A tryptophan on one of the target's helices marks this site, where the helix lies beside a strand whose backbone is available for pairing. The target is an ATP-binding protein from Streptomyces yangpuensis, possibly just one domain of it. Every structure and outcome here is a computer prediction, and none has been measured.

Target sequence: MPVSRQQRFPQARASVRAARQFAGDALAEWGVSERRDDIRLCVSELAANAVLHGVPEGREFCVRLSLDEGVLWIEVRDSGPGRPVAERVGPEAQRGRGLWLVTTLADEFHIRGEGVGKSARAGFKTLSG

Starting binder: MKKIYYKYDIIIKNRRESKSFELTVNIEAFDEDGNELGPVDITFEENFPPAPILELLLSKLNQ

This is the structural model for those sequences.
Amino acid sequence: MPVSRQQRFPQARASVRAARQFAGDALAEWGVSERRDDIRLCVSELAANAVLHGVPEGREFCVRLSLDEGVLWIEVRDSGPGRPVAERVGPEAQRGRGLWLVTTLADEFHIRGEGVGKSARAGFKTLSG
Amino acid sequence: MKKIYYKYDIIIKNRRESKSFELTVNIEAFDEDGNELGPVDITFEENFPPAPILELLLSKLNQ
């Protein structure tokens, strides 16, 4: 059965930890233990990216986790007025972890830009073995 | 000078056994008046890692 959880977070540094906790709780509730650390790390990185791009108007980003047909999806959508900022992606980003890490760990990654908004989705196959 | 902005969807599917990834790029470009300049859809494979190509694409789309 498909399941999902989502939560909105303010664009503040404390929200990164809160988003990671939210993801951990959802995974525990659904009994997802495979790749759990990678999934939680990717949530942290995507949330941190959303916090860095946030603006006071809009004031929130949304994190959604879903499990459908053995694939765990993370989706982070922000409503910041910024354009996609290439300099914040990859090895030139702070600490070198951002979207570089997510694109390495996830089985599938989508990033979508619509002028002032951005969303990212990362998929993890959890029932293969 | 006129500004071009983009709507885009970039999809990376990792092929871990071959240390490669498949990249799909769907782009719609617009001028400042909102006129569409035509879509582009491209799919190809490259060697791991995917992030450098993603960075390059995002850099171009921000111009």

The binder's first strand pairs with the target's strand from Asp107 to Gly113, while its helix lies against the target's Trp100, Thr103 and Phe109. Each round mutates the incumbent, the best binder so far, and is compared with it.

The first round puts aspartate in place of Lys7, valine in place of Ile12, tryptophan in place of Phe21 and lysine in place of Ser59. The variant ranks higher and becomes the incumbent. Trp21 donates a hydrogen bond to the backbone of the target's Thr103, which phenylalanine cannot do. Val12 keeps its backbone pairing with the target's Phe109 but loses isoleucine's side-chain contacts. Asp7 bonds to the target's Gly115 backbone despite the nearby negative Glu114, and Lys59 makes no lasting contact. The new hydrogen bonds may explain the gain, though neither is isolated.

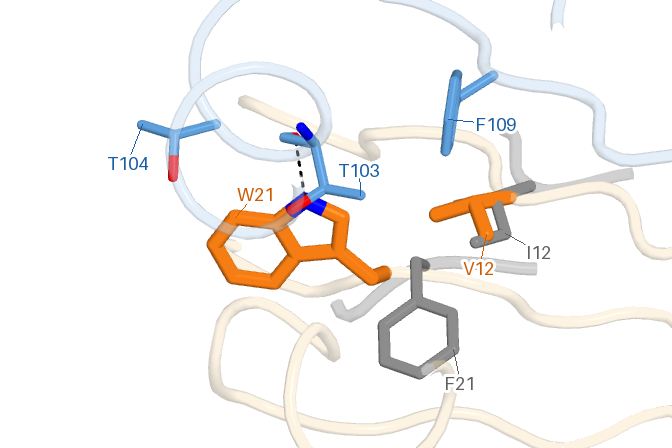
Valine in place of Ile12 and tryptophan in place of Phe21 near the target's Thr103, Thr104 and Phe109, with old side chains gray, new ones orange and target residues blue. The close-ups each come from a single predicted structure, whose polar contacts are dashed; some don't hold up in repeat predictions, and the text doesn't count them.

Round two tries asparagine in place of Val12, threonine in place of Asn14, asparagine in place of Trp21 and leucine in place of Pro49. The result is far less likely to bind, by the model, and cannot be placed reliably. The incumbent's Asn14 and Trp21 both bond to the target's backbone at Thr103, and shorter side chains may not reach it. Asn12 also brings a polar group beside the target's Phe109.

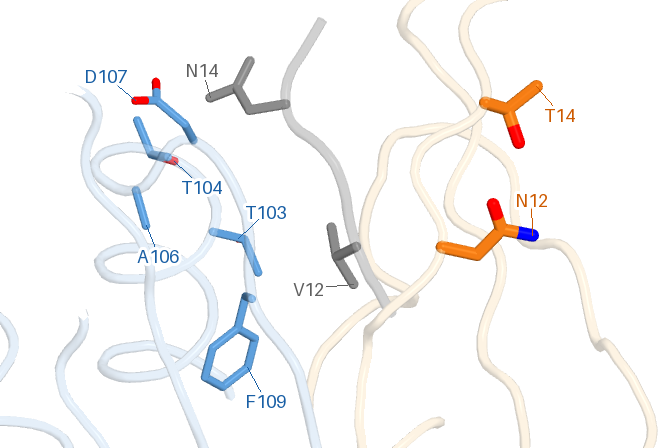
Threonine in place of Asn14 and asparagine in place of Val12, overlaid on the earlier pose near the target's Thr103, Asp107 and Phe109.

With asparagine in place of Tyr8 and methionine in place of Val12, the design ranks far lower. Asn8 keeps the backbone bond to the target's Gly113 but loses the ring's contact with Ile111, Arg112 and Gly113. Met12 adds contacts with the target's Thr103, Glu108 and Phe109, while the binder's Asn14 trades its bond to Thr103 for one to Ala106. Lost aromatic cover or crowding at position 12 could be responsible.

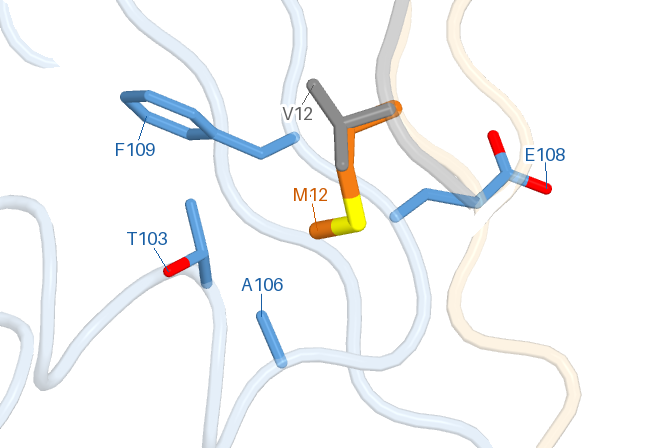
Methionine in place of Val12 beside the target's Thr103, Glu108 and Phe109.

Next, isoleucine in place of Glu46 and serine in place of Pro49 are together predicted to be beneficial, and both are carried forward. Position 46 stays off the target, and Ser49 only grazes the target's Trp100, against which proline rested. The binder's Glu55 also loses its hold on the target's Gly96. The contacts do not explain the gain, although isoleucine may suit the binder's own strand.

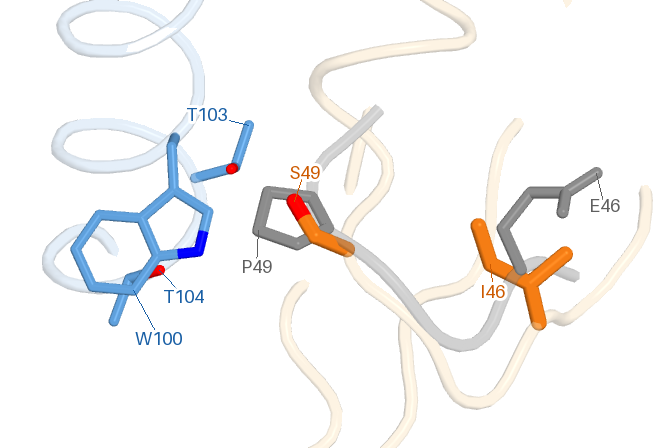
Serine in place of Pro49 and isoleucine in place of Glu46, shown with the target's Trp100, Thr103 and Thr104.

Round five combines lysine in place of Asp7, isoleucine in place of Val12, phenylalanine in place of Trp21 and aspartate in place of Ser49. It ranks lower. Lys7 forms a salt bridge with the target's Glu114 and Asp49 meets Trp100, but the bonds from positions 7 and 21 to the target's backbone disappear. Pairing opposite charges is evidently not enough to carry this combination.

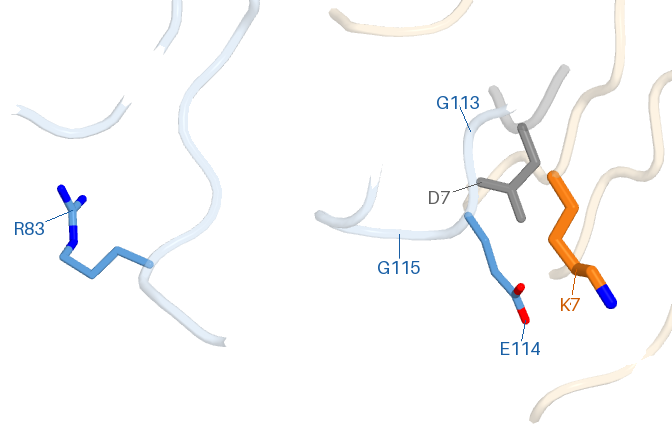
Lysine in place of Asp7 near the target's Gly113, Glu114 and Gly115.

Serine in place of Asn14, with arginine in place of Pro50, is predicted to be strongly deleterious. Ser14 still pairs with the target's Asp107 but misses the backbone of Thr103 and Thr104, and Arg50 loses proline's contact with Thr103. The binder's unchanged Arg16 also lets go of the target's backbone from Thr104 to Ala106. Carbonyls at the end of a helix lack partners within it, so abandoning them is plausibly costly.

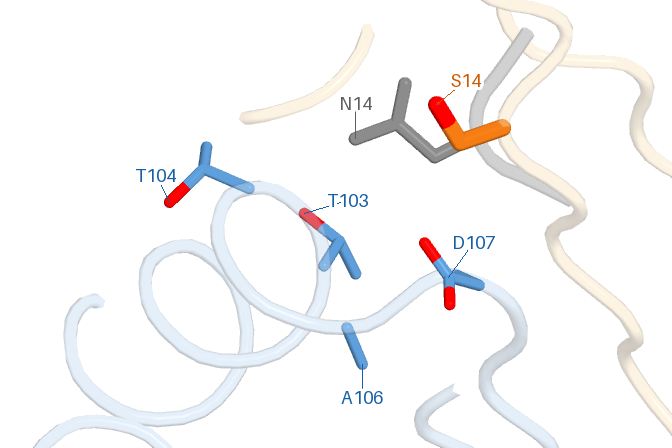
Serine in place of Asn14 beside the target's Thr103, Thr104 and Asp107.

Round seven introduces glutamate in place of Asp9, alanine in place of Ile27, serine in place of Pro39 and aspartate in place of Asn62. This variant is more likely to bind, by the model, and takes over as incumbent. Asn62 already touched the target's Lys118, and aspartate adds a salt bridge with almost no change of shape. That is the most visible explanation, though untested alone: Glu9 only brushes the target's strand, and positions 27 and 39 stay clear.

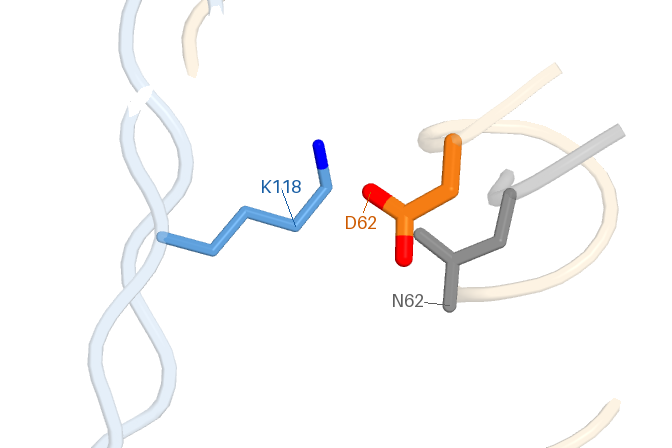
Aspartate in place of Asn62 with the target's Lys118.

Alanine in place of Lys3, glutamate in place of Asp7, methionine in place of Tyr8 and lysine in place of Leu54 give a design that ranks far lower, with no dependable binding position. Leu54 lay against the target's Phe109, an unwelcoming spot for a charge, and Met8 lacks the ring that covered Ile111 through Gly113. Either could outweigh removing Lys3's positive charge from near the target's Arg83.

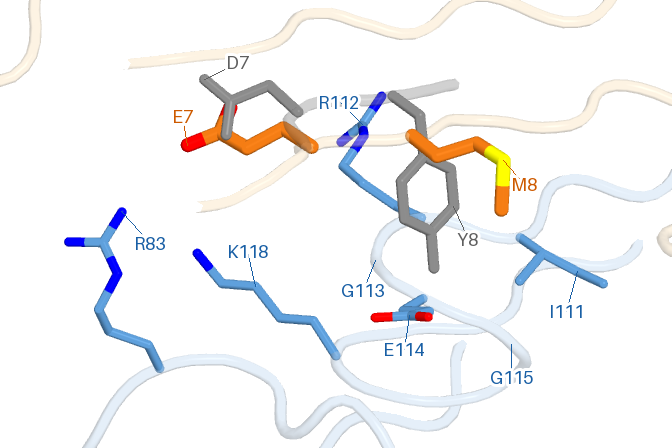
Methionine in place of Tyr8 and glutamate in place of Asp7 along the target's Ile111 to Gly115.

In round nine, histidine in place of Tyr8 and glutamine in place of Arg16 make binding less likely, by the model. The smaller ring retains the target's Gly113 but loses Ile111 and Arg112. Neutral Gln16 gives up arginine's salt bridge to the target's Asp107 and its bonds to the backbone from Thr104 to Ala106. The bridge between the binder's Asp62 and the target's Lys118 goes too.

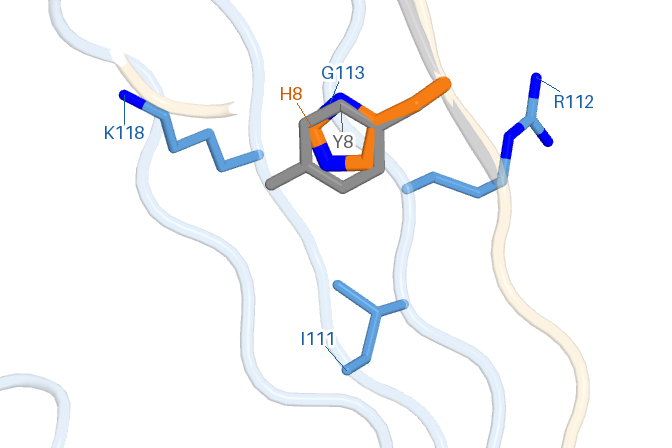
Histidine in place of Tyr8 near the target's Ile111, Arg112 and Gly113.

Round ten brings glutamine in place of Tyr6, tryptophan in place of Tyr8, proline in place of Glu9 and phenylalanine in place of Leu54. The set is predicted to be severely deleterious, and no trustworthy complex emerges. Proline lacks a backbone amide hydrogen and may distort the pairing strand. Larger side chains at positions 8 and 54 might also crowd the target's Ile111 and Phe109.

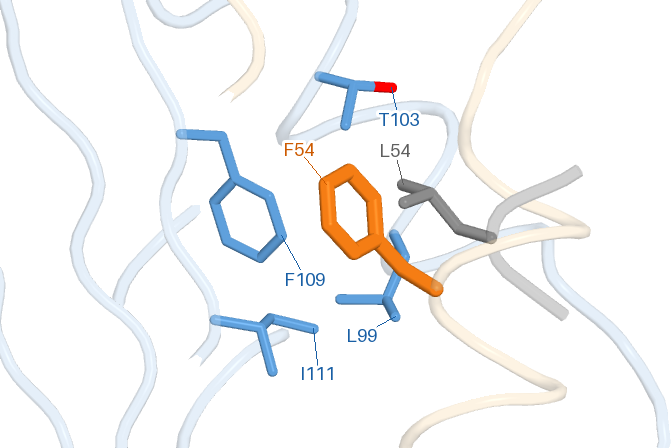
Phenylalanine in place of Leu54 near the target's Leu99, Phe109 and Ile111.

A variant with tyrosine in place of Lys3, methionine in place of Glu9, tryptophan in place of Val12 and aspartate in place of Ala51 ranks far lower. Met9 gains the target's His110 and Arg112, and Trp12 reaches Thr103, Phe109 and Ile111. However, the binder's Leu54 loses Phe109, and its Tyr8 and Leu58 lose Ile111, as though the large ring displaces them. Charged Asp51 also surrenders alanine's snug fit against the target's Leu99 and Trp100.

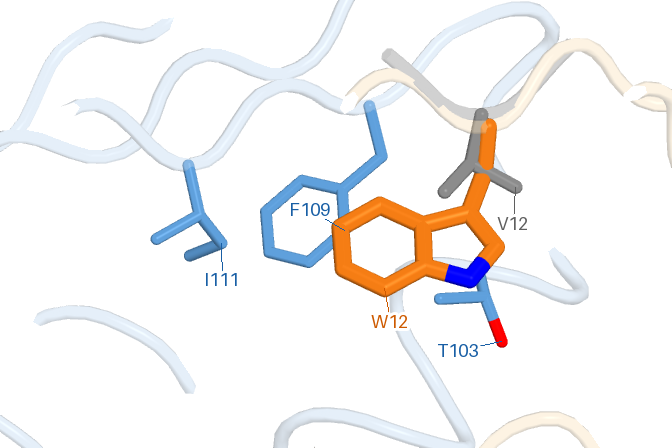
Tryptophan in place of Val12 beside the target's Thr103, Phe109 and Ile111.

Lysine in place of Asp7, aspartate in place of Glu9, leucine in place of Arg15 and isoleucine in place of Lys60 are jointly predicted to be neutral, so the incumbent stays. Lys7 touches the target's Glu114 but drops the bond to Gly115, Asp9 remains peripheral, and positions 15 and 60 make no lasting contact. Position 7 thus seems to accept either charge, which points toward the other mutations in round five.

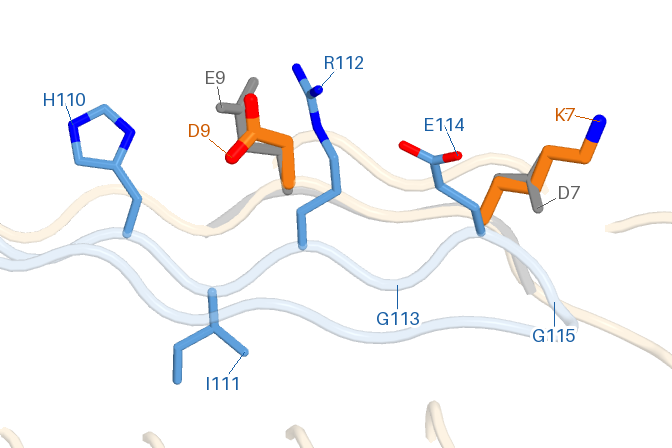
Lysine in place of Asp7 and aspartate in place of Glu9 along the target's His110 to Gly115.

Round thirteen, with alanine in place of Ile11 and tyrosine in place of Ala51, ranks lower. Ala11 still touches the target's His110, and Tyr51 adds Gly96 to alanine's contacts with Leu99 and Trp100. The binder's Glu9 even gains a hydrogen bond to the target's His110 and a salt bridge with Arg112. These contacts leave the decline unexplained, though alanine favors strands less than isoleucine does, and tyrosine may be too bulky.

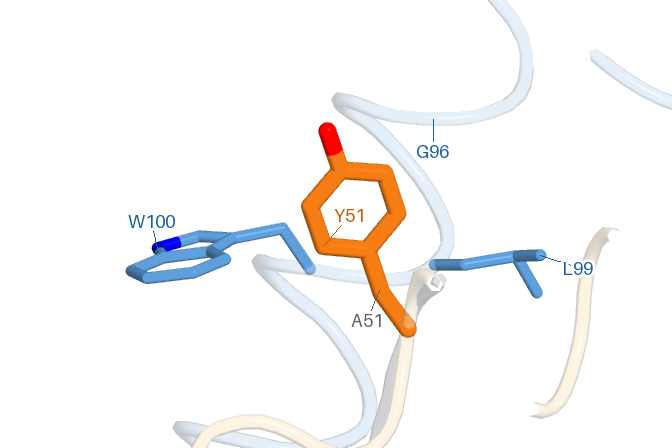
Tyrosine in place of Ala51 against the target's Gly96, Leu99 and Trp100.

Phenylalanine in place of Tyr8, isoleucine in place of Val12, lysine in place of Arg16 and phenylalanine in place of Trp21 leave the design less likely to bind, by the model. Lys16 preserves the salt bridge to the target's Asp107 but bonds to the backbone only at Leu105, lacking arginine's broad fan of donors. Phe21 loses the bond to the target's Thr103, and Phe8 loses Ile111, while Ile12 adds contact with Phe109. Even conservative mutations can strip away hydrogen bonds.

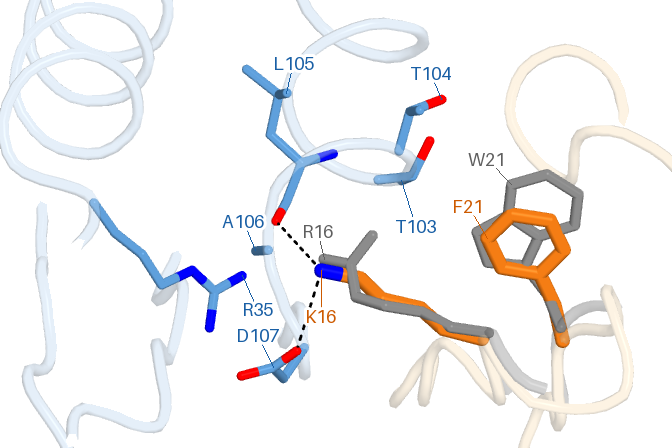
Lysine in place of Arg16 and phenylalanine in place of Trp21 near the target's Arg35 and Thr103 to Asp107.

Round fifteen tests valine in place of Lys3, valine in place of Ile11, threonine in place of Arg16 and methionine in place of Ala51. The combination is predicted to be deleterious. Val3 is off the target and Val11 keeps the target's His110, but Thr16 loses all of arginine's interactions, a likely cost. Met51 additionally reaches the target's Gly96 while the binder's Leu54 slips off Phe109, perhaps because the helix is nudged aside.

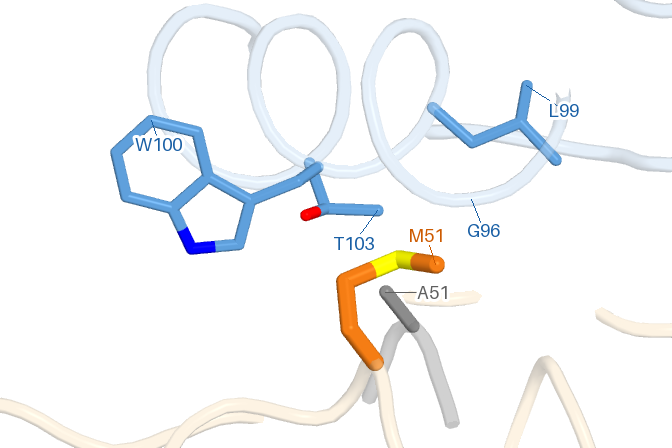
Methionine in place of Ala51 near the target's Gly96, Leu99 and Trp100.

With glycine in place of Lys19 and phenylalanine in place of Leu61, the design ranks about the same, and neither mutation is kept. Neither position holds the target before or after, which fits the unchanged outcome.

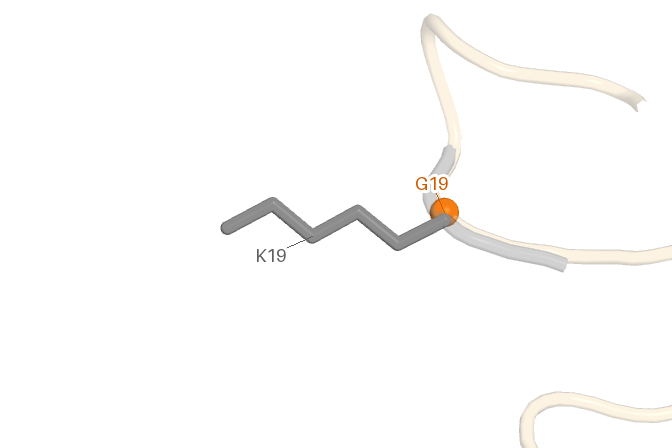
Glycine in place of Lys19, with no target residue close enough to draw.

The best design is therefore the one from round seven, which includes the mutations from rounds one and four. It ranks far higher than the start and has a confidently predicted interface.

Final binder: MKKIYYDYEIIVKNRRESKSWELTVNAEAFDEDGNELGSVDITFEINFSPAPILELLLKKLDQ

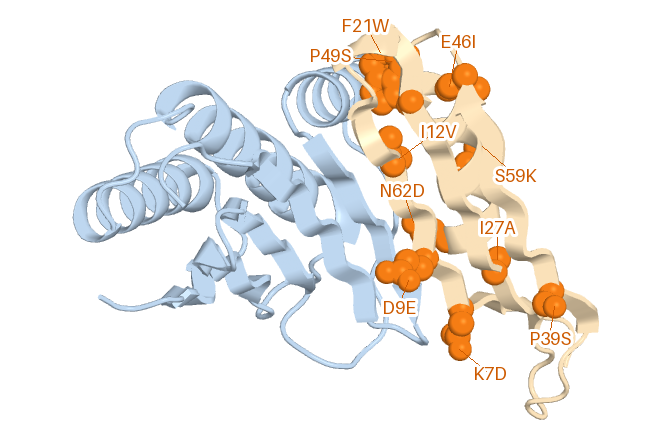
The whole final complex, with the target pale blue, the binder pale orange and side chains that differ from the start as orange spheres.

Most mutations came in groups, so individual preferences remain inferences. The predictions favor a binder strand paired through positions 8, 10, 12 and 14 with the target's Gly113, Ile111, Phe109 and Asp107, with tyrosine at 8 and a compact valine at 12. They favor hydrogen-bond donors that reach the target's backbone from Thr103 to Ala106: Asn14, Trp21 and Arg16, which also pairs with the target's Asp107.

On the binder's helix, they favor Pro50 against the target's Thr103, a small Ala51 against Leu99 and Trp100, leucines at 54 and 58 against Phe109 and Ile111, and an acidic residue at 62 facing Lys118. Position 7 appears tolerant. They argue against proline within the pairing strand, bulk at 12 or 51, charge at 51 or 54, and shorter side chains at 14, 16 or 21.